# Side-chain replacements in a minibinder against a Stenotrophomonas protein

The target is a pyridoxamine 5'-phosphate oxidase family protein from Stenotrophomonas.

Target sequence: MPNSPAFSERIDALLAEFHVLSLAACDGDRQWAAPLFYVFDPARTRLVLVTDPATEHGTLMLRNSEVVVTVAGGGADIGQLRGLQMRGHATPIAQARTDGGAVLYQQRFKPPVALSPVYWQFVPSWIKATDNRVRFGYKERWPQQ

Starting binder sequence: GDAEREALKKAVIEFLNAEHADLVRNYMPNMEEDEVDEEDESPAAEATRRAKKLLKLLERVKATDDIDEIKEILAEALQ

This is the structural model for those sequences.
Amino acid sequence: MPNSPAFSERIDALLAEFHVLSLAACDGDRQWAAPLFYVFDPARTRLVLVTDPATEHGTLMLRNSEVVVTVAGGGADIGQLRGLQMRGHATPIAQARTDGGAVLYQQRFKPPVALSPVYWQFVPSWIKATDNRVRFGYKERWPQQ
Amino acid sequence: GDAEREALKKAVIEFLNAEHADLVRNYMPNMEEDEVDEEDESPAAEATRRAKKLLKLLERVKATDDIDEIKEILAEALQ
Repeated sequence: MPNSPAFSERIDALLAEFHVLSLAACDGDRQWAAPLFYVFDPARTRLVLVTDPATEHGTLMLRNSEVVVTVAGGGADIGQLRGLQMRGHATPIAQARTDGGAVLYQQRFKPPVALSPVYWQFVPSWIKATDNRVRFGYKERWPQQ
Repeated sequence: GDAEREALKKAVIEFLNAEHADLVRNYMPNMEEDEVDEEDESPAAEATRRAKKLLKLLERVKATDDIDEIKEILAEALQ
């Protein structure tokens, strides 16, 4: 019954600021990356996303849940550049109708019910946050070393 | 196409096998043929019923060449 340590306030704020992540999956021979909408679920320290398991990255994640994920912002202004580089696991969410994070995603993005979307959770194991607003090249790691 | 169907089929088989293996490792002691009281609501009884469901879904996914049926099997596994 593992509980991930809580994220720092900075990481929480960065996850709450953005709505699209880039995810890269692989199975040893093949790799694929995709942009996906997400919600941050702080109660379970995870991101929740929707994607079709039959896509390139969907079949890769079913075979190997280890993925890397980035979120970034700040546009073209290098002094405003901020974001997260993450490693972790992406797996389908069972019983999504009653899952608190899947409900958050549904409320935020309201995907059409007729599509019967498959919900996934991304649970980070390691994060490097960059936030040039603090100072150029500012980094923070989670878990703390 | 045929390549997409085969990739999804292989991925779903591997996913279901991993889910089943995790259930056996975490919740079920070394028992041969399980007899589960249908009214037992304990975590171990629920894990046994789910493990049997996953094995039936594995048989179904291996037997089909229909991508829509493969998607339905995955959806059923996630219910």

All structures and binding effects here are computed rather than measured, and may be mistaken.

## L74G

The predicted outcome of L74G is a large loss of binding relative to the starting design, which is the first incumbent. Leu74, in the binder's third helix, rests against target Pro53, whereas the mutant cannot be placed reliably on the target. Glycine removes that nonpolar contact and tends to loosen helices, and either effect could contribute.

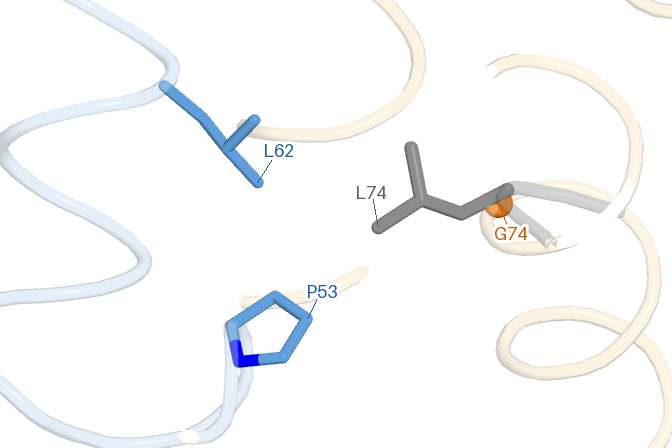
L74G overlaid on the incumbent's pose, with the old side chain in gray, the new residue in orange, and target Pro53 and Leu62 in blue. These views use one predicted model apiece and draw its polar contacts as dashes; the text follows the consensus of the predictions, so the two can differ.

## E4Y/L78I

The E4Y/L78I mutant shows sharply reduced predicted binding and has no dependable docked position. In the incumbent, Glu4 only grazes target Ala54, while Leu78 lies against target Pro92 and shares a backbone hydrogen bond with target Gln95. Isoleucine branches closer to the backbone and might disturb that fit, but the bulky tyrosine could equally be responsible.

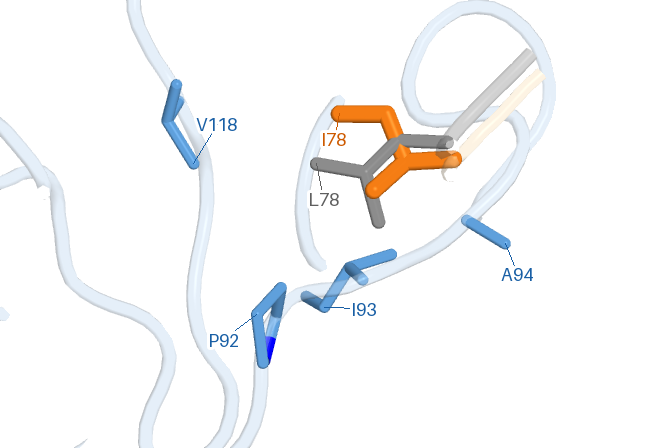
L78I overlaid on the incumbent's pose, near target Pro92, Ile93, Ala94 and Val118.

## E4F/K71M

Consider E4F/K71M, which is expected to worsen binding greatly. Binder Glu4 and Lys71 both skim target Ala54, and the lysine also brushes target Asp52. With both charges exchanged for hydrophobic groups, no clear binding mode emerges. These peripheral sites may prefer polar residues, although the two effects cannot be separated.

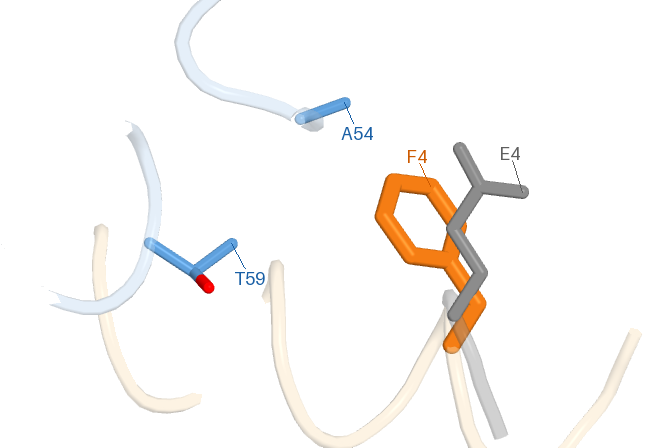
E4F superimposed on the incumbent's pose, beside target Ala54 and Thr59.

## E4L

Applied to the incumbent, E4L strongly disfavors modelled binding and leaves the binder's placement uncertain. A hydrophobic replacement at binder position 4 is thus enough to do harm alone. The faint contact of Glu4 with target Ala54 does not explain this; one possibility is that its negative charge stabilizes the start of the first helix.

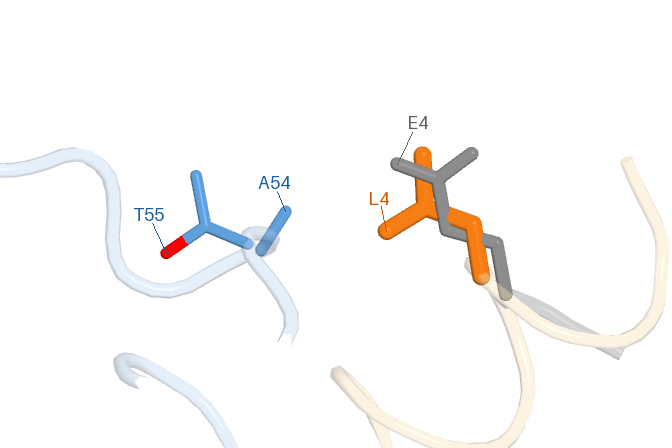
E4L overlaid on the incumbent's pose, beside target Ala54 and Thr55.

## K10L/K71E

With K10L/K71E in place, the binder is predicted to fall far behind the incumbent, and its position on the target is unresolved. K10L removes a lysine that lies against target Arg63 despite their like charges. K71E puts a negative charge at a site near target Asp52. Repulsion there is a plausible cause, but neither replacement is tested alone.

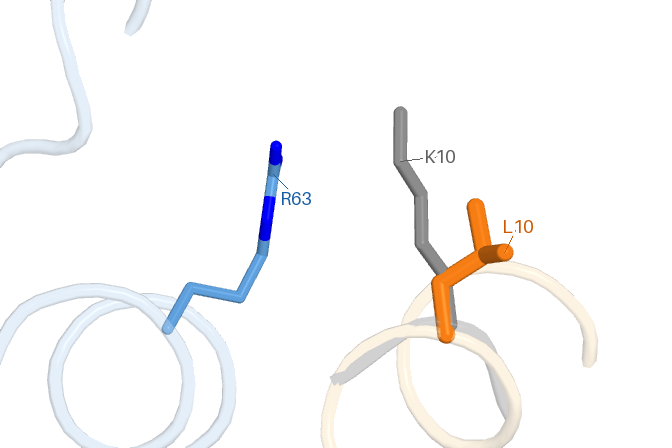
K10L superimposed on the incumbent's pose, next to target Arg63.

## L78K

The computed outcome of L78K is a large loss of binding. Binder Leu78 covers the nonpolar ring of target Pro92, and with lysine there no convincing complex forms. Partly burying a charged group without a counter-charge is costly, which probably makes lysine a poor match for this patch.

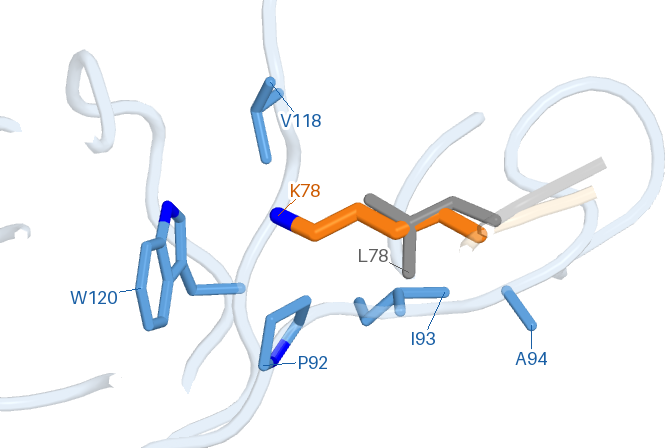
L78K overlaid on the incumbent's pose, among target Pro92, Ile93, Ala94, Val118 and Trp120.

## L8D

The L8D mutant shows much weaker predicted binding. Leu8, in the binder's first helix, nestles among target Pro53, Ala54 and Thr59, while the mutant finds no settled position. Aspartate is shorter, charged and strongly hydrated, so it is unlikely to reproduce this largely nonpolar fit.

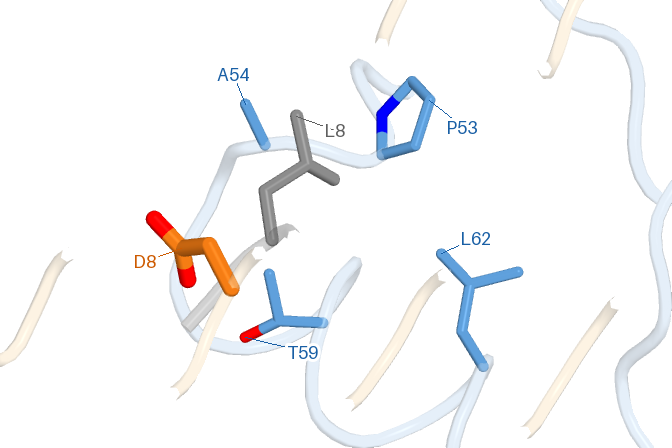
L8D superimposed on the incumbent's pose, with target Pro53, Ala54, Thr59 and Leu62.

## E14F/R25W

Consider E14F/R25W, which is predicted to worsen binding severely and yields no trustworthy complex. Binder Glu14 lies along target Arg63 and forms a salt bridge with it, whereas binder Arg25 has no lasting target contact. Phenylalanine may be too bulky beside the target arginine, or tryptophan may perturb the binder itself.

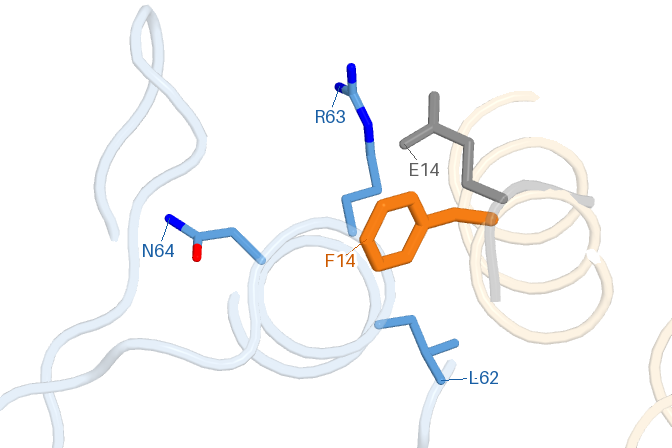
E14F overlaid on the incumbent's pose, near target Leu62, Arg63 and Asn64.

## V36L

Applied to the incumbent, V36L disfavors predicted binding, though less severely than the preceding replacements. Val36 sits in a binder loop and makes no consistent contact with the target, yet the mutant's docking is uncertain. The contacts offer no explanation.

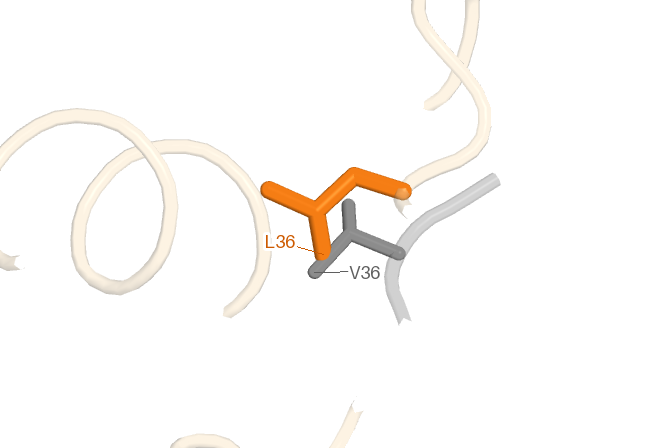
V36L, with no target residue near enough to be drawn.

## E14G/F15I

With E14G/F15I in place, the binder is expected to underperform the incumbent by a wide margin, and it has no well-defined placement. Binder Glu14 pairs with target Arg63, and binder Phe15 spans target Leu62 and Pro92. Glycine may weaken the first helix, and isoleucine may lack the reach of the aromatic ring; their separate shares are unknown.

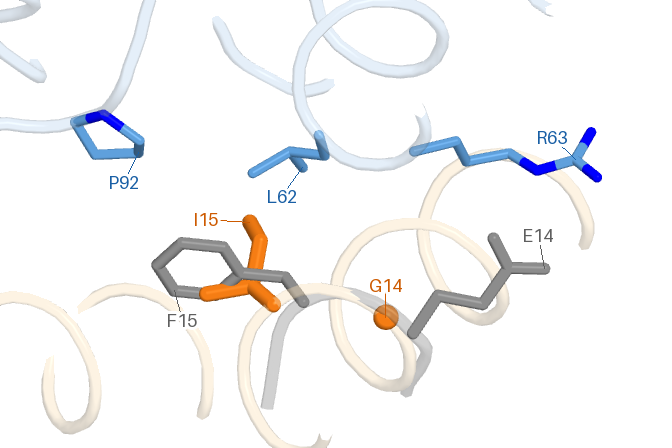
E14G/F15I superimposed on the incumbent's pose, with target Leu62, Arg63 and Pro92.

## L8I/E14D

The predicted outcome of L8I/E14D is a large loss of binding, with no reliable bound arrangement. Both replacements conserve chemical class but alter shape. Isoleucine moves the branch point of the side chain facing target Pro53, Ala54 and Thr59, while aspartate shortens the one facing target Arg63 and suits a helix less well. Either could underlie the loss.

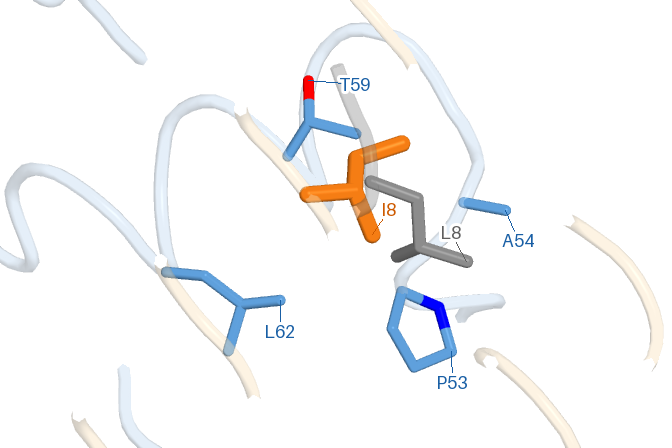
L8I, with target Pro53, Ala54, Thr59 and Leu62.

## F15L

The F15L mutant shows greatly reduced computed binding and cannot be docked with confidence, so the starting design remains the incumbent. Leucine keeps binder position 15 hydrophobic and is a good helix former. The loss therefore suggests that the size and flat face of phenylalanine matter for covering both target Leu62 and Pro92.

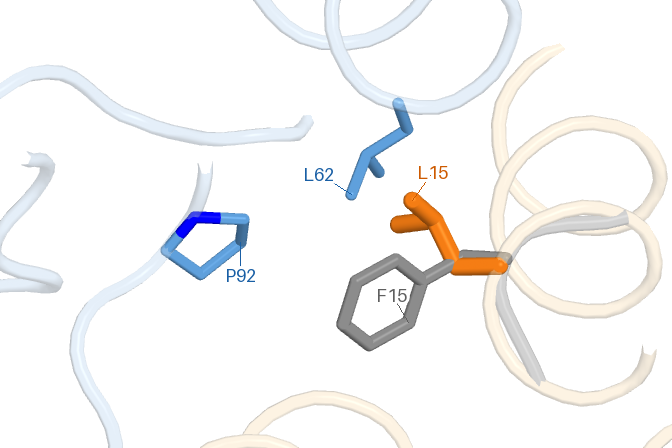
F15L overlaid on the incumbent's pose, beside target Leu62 and Pro92.

## E14S

Consider E14S, which is predicted to improve binding and becomes the incumbent. Binder Ser14 still touches target Arg63, but the salt bridge made by glutamate is gone. Binder Lys10 also stops pressing against that arginine, ending a close approach of like charges. A small side chain may let this region settle with less crowding and repulsion, a benefit that apparently outweighs the ion pair.

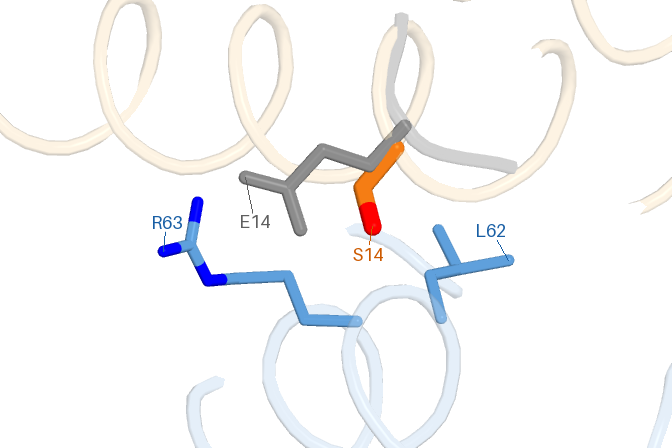
E14S, with target Leu62 and Arg63.

## E4K/F15I

Applied to the incumbent, which now carries Ser14, E4K/F15I strongly disfavors modelled binding and gives no credible placement. E4K reverses a charge near target Ala54, and F15I removes the ring that meets target Leu62 and Pro92. Single replacements at both binder positions have already proved damaging, so both may contribute here.

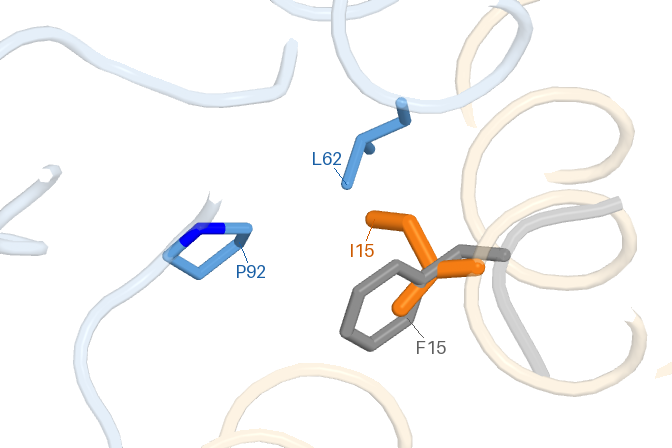
F15I superimposed on the incumbent's pose, beside target Leu62 and Pro92.

## A7N/K10E

With A7N/K10E in place, the binder is predicted to outbind the incumbent, and both replacements are carried forward alongside E14S. Binder Ala7 scarcely reaches target Thr59, whereas Asn7 sits against it and hydrogen-bonds to both Thr59 and target Arg63, including a backbone-mediated bond to the latter. Binder Glu10 turns a marginal contact with Arg63 into a salt bridge, while binder Ala11 loses its contact with that arginine.

Better polar complementarity around target Arg63 probably accounts for the gain, though neither replacement can be credited alone.

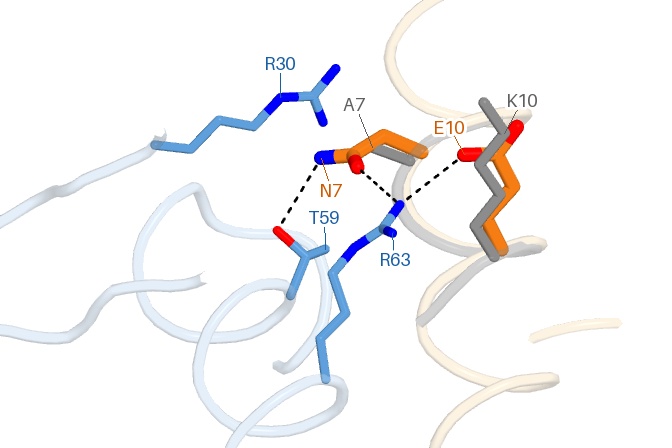
A7N/K10E, with target Arg30, Thr59 and Arg63.

## S14T/L78K

The expected outcome of S14T/L78K is a large loss of binding, and the bound geometry is indeterminate. Threonine adds a methyl group beside target Arg63, and lysine again brings charge to the site facing target Pro92. L78K alone is highly damaging in the starting design and could suffice here, so little can be inferred about threonine.

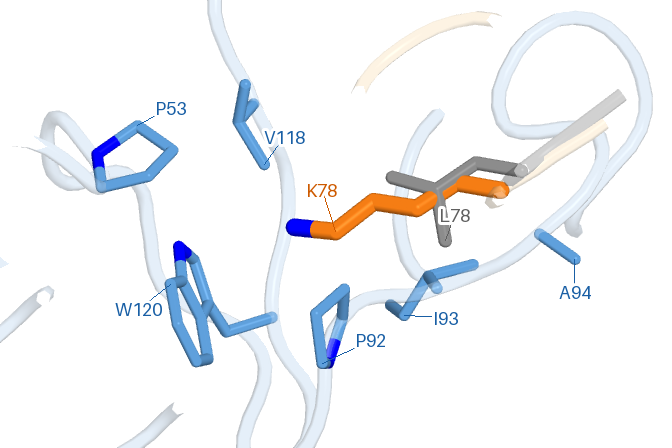
L78K overlaid on the incumbent's pose, among target Pro53, Pro92, Ile93, Ala94, Val118 and Trp120.

## N7A/S14K

The N7A/S14K mutant shows far weaker predicted binding, although it still docks. Reverting binder Asn7 to alanine removes its hydrogen bonds to target Thr59 and Arg63. Binder Lys14 touches Arg63 and hydrogen-bonds to its backbone, but also brings a positive charge close to it.

Binder Leu8 and Ala11 gain contact with target Thr59 and Arg63, respectively, without making up the difference. The lost hydrogen bonds, the new repulsion or both probably dominate.

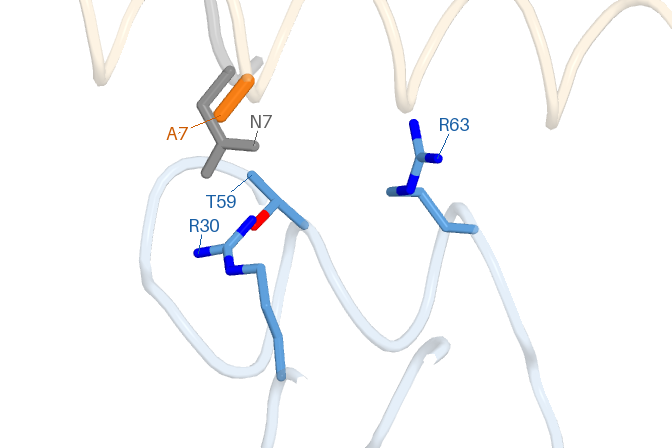
N7A, with target Arg30, Thr59 and Arg63.

## V12I/K71R

Consider V12I/K71R, which improves computed binding and becomes the incumbent. Binder residue 12 only grazes target Leu62, whether valine or isoleucine. Binder Lys71 makes a glancing contact with target Ala54, whereas Arg71 forms a salt bridge with target Asp52. Arginine's longer reach and broad charged group are a plausible source of the gain, but a contribution from isoleucine, perhaps within the binder's fold, is not excluded.

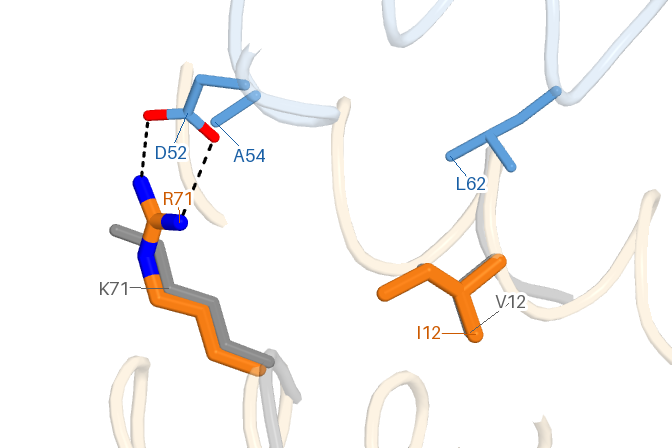
V12I/K71R, with target Asp52, Ala54 and Leu62.

## A7N/K10E/V12I/E14S/K71R

The best design overall combines E14S, A7N/K10E and V12I/K71R. Its predicted binding is far better than that of the starting design, and its interface is modelled with confidence.

Final binder sequence: GDAERENLKEAIISFLNAEHADLVRNYMPNMEEDEVDEEDESPAAEATRRAKKLLKLLERVKATDDIDEIREILAEALQ

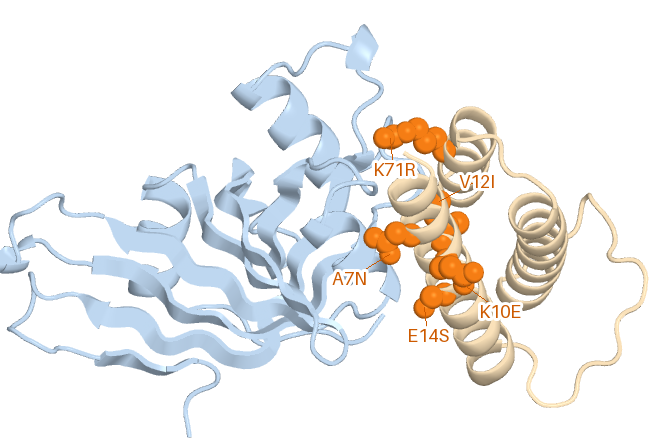
The whole final complex, with the target in pale blue, the binder in pale orange and the side chains that differ from the start as orange spheres.

## What the target wants from a binder

The predictions favor a nonpolar core supplied by the binder's first and third helices. From the first, Leu8 meets target Pro53 and Ala54, Ala11 meets target Thr59 and Leu62, and Phe15 spans target Leu62 and Pro92. From the third, Leu74 covers target Pro53, and Leu78 covers target Pro92 while its backbone bonds to target Gln95. Every mutant that alters these leucines or the phenylalanine is predicted to bind much worse, even the conservative F15L.

Around that core, the predictions favor matched polar groups: asparagine at binder position 7 to hydrogen-bond with target Thr59 and Arg63, a small serine at 14 beside Arg63, and arginine at 71 to pair with target Asp52. Glutamate at binder position 10 avoids a like charge near Arg63, although its salt bridge is not among the final model's main contacts.

The predictions argue against charge or glycine in the nonpolar core and against a smaller side chain at binder position 15. Less certainly, because the evidence comes from paired replacements, they disfavor positive charge near target Arg63 and negative charge near target Asp52. They also favor keeping binder Glu4 and Val36, since little or no target contact does not make a residue safe to replace.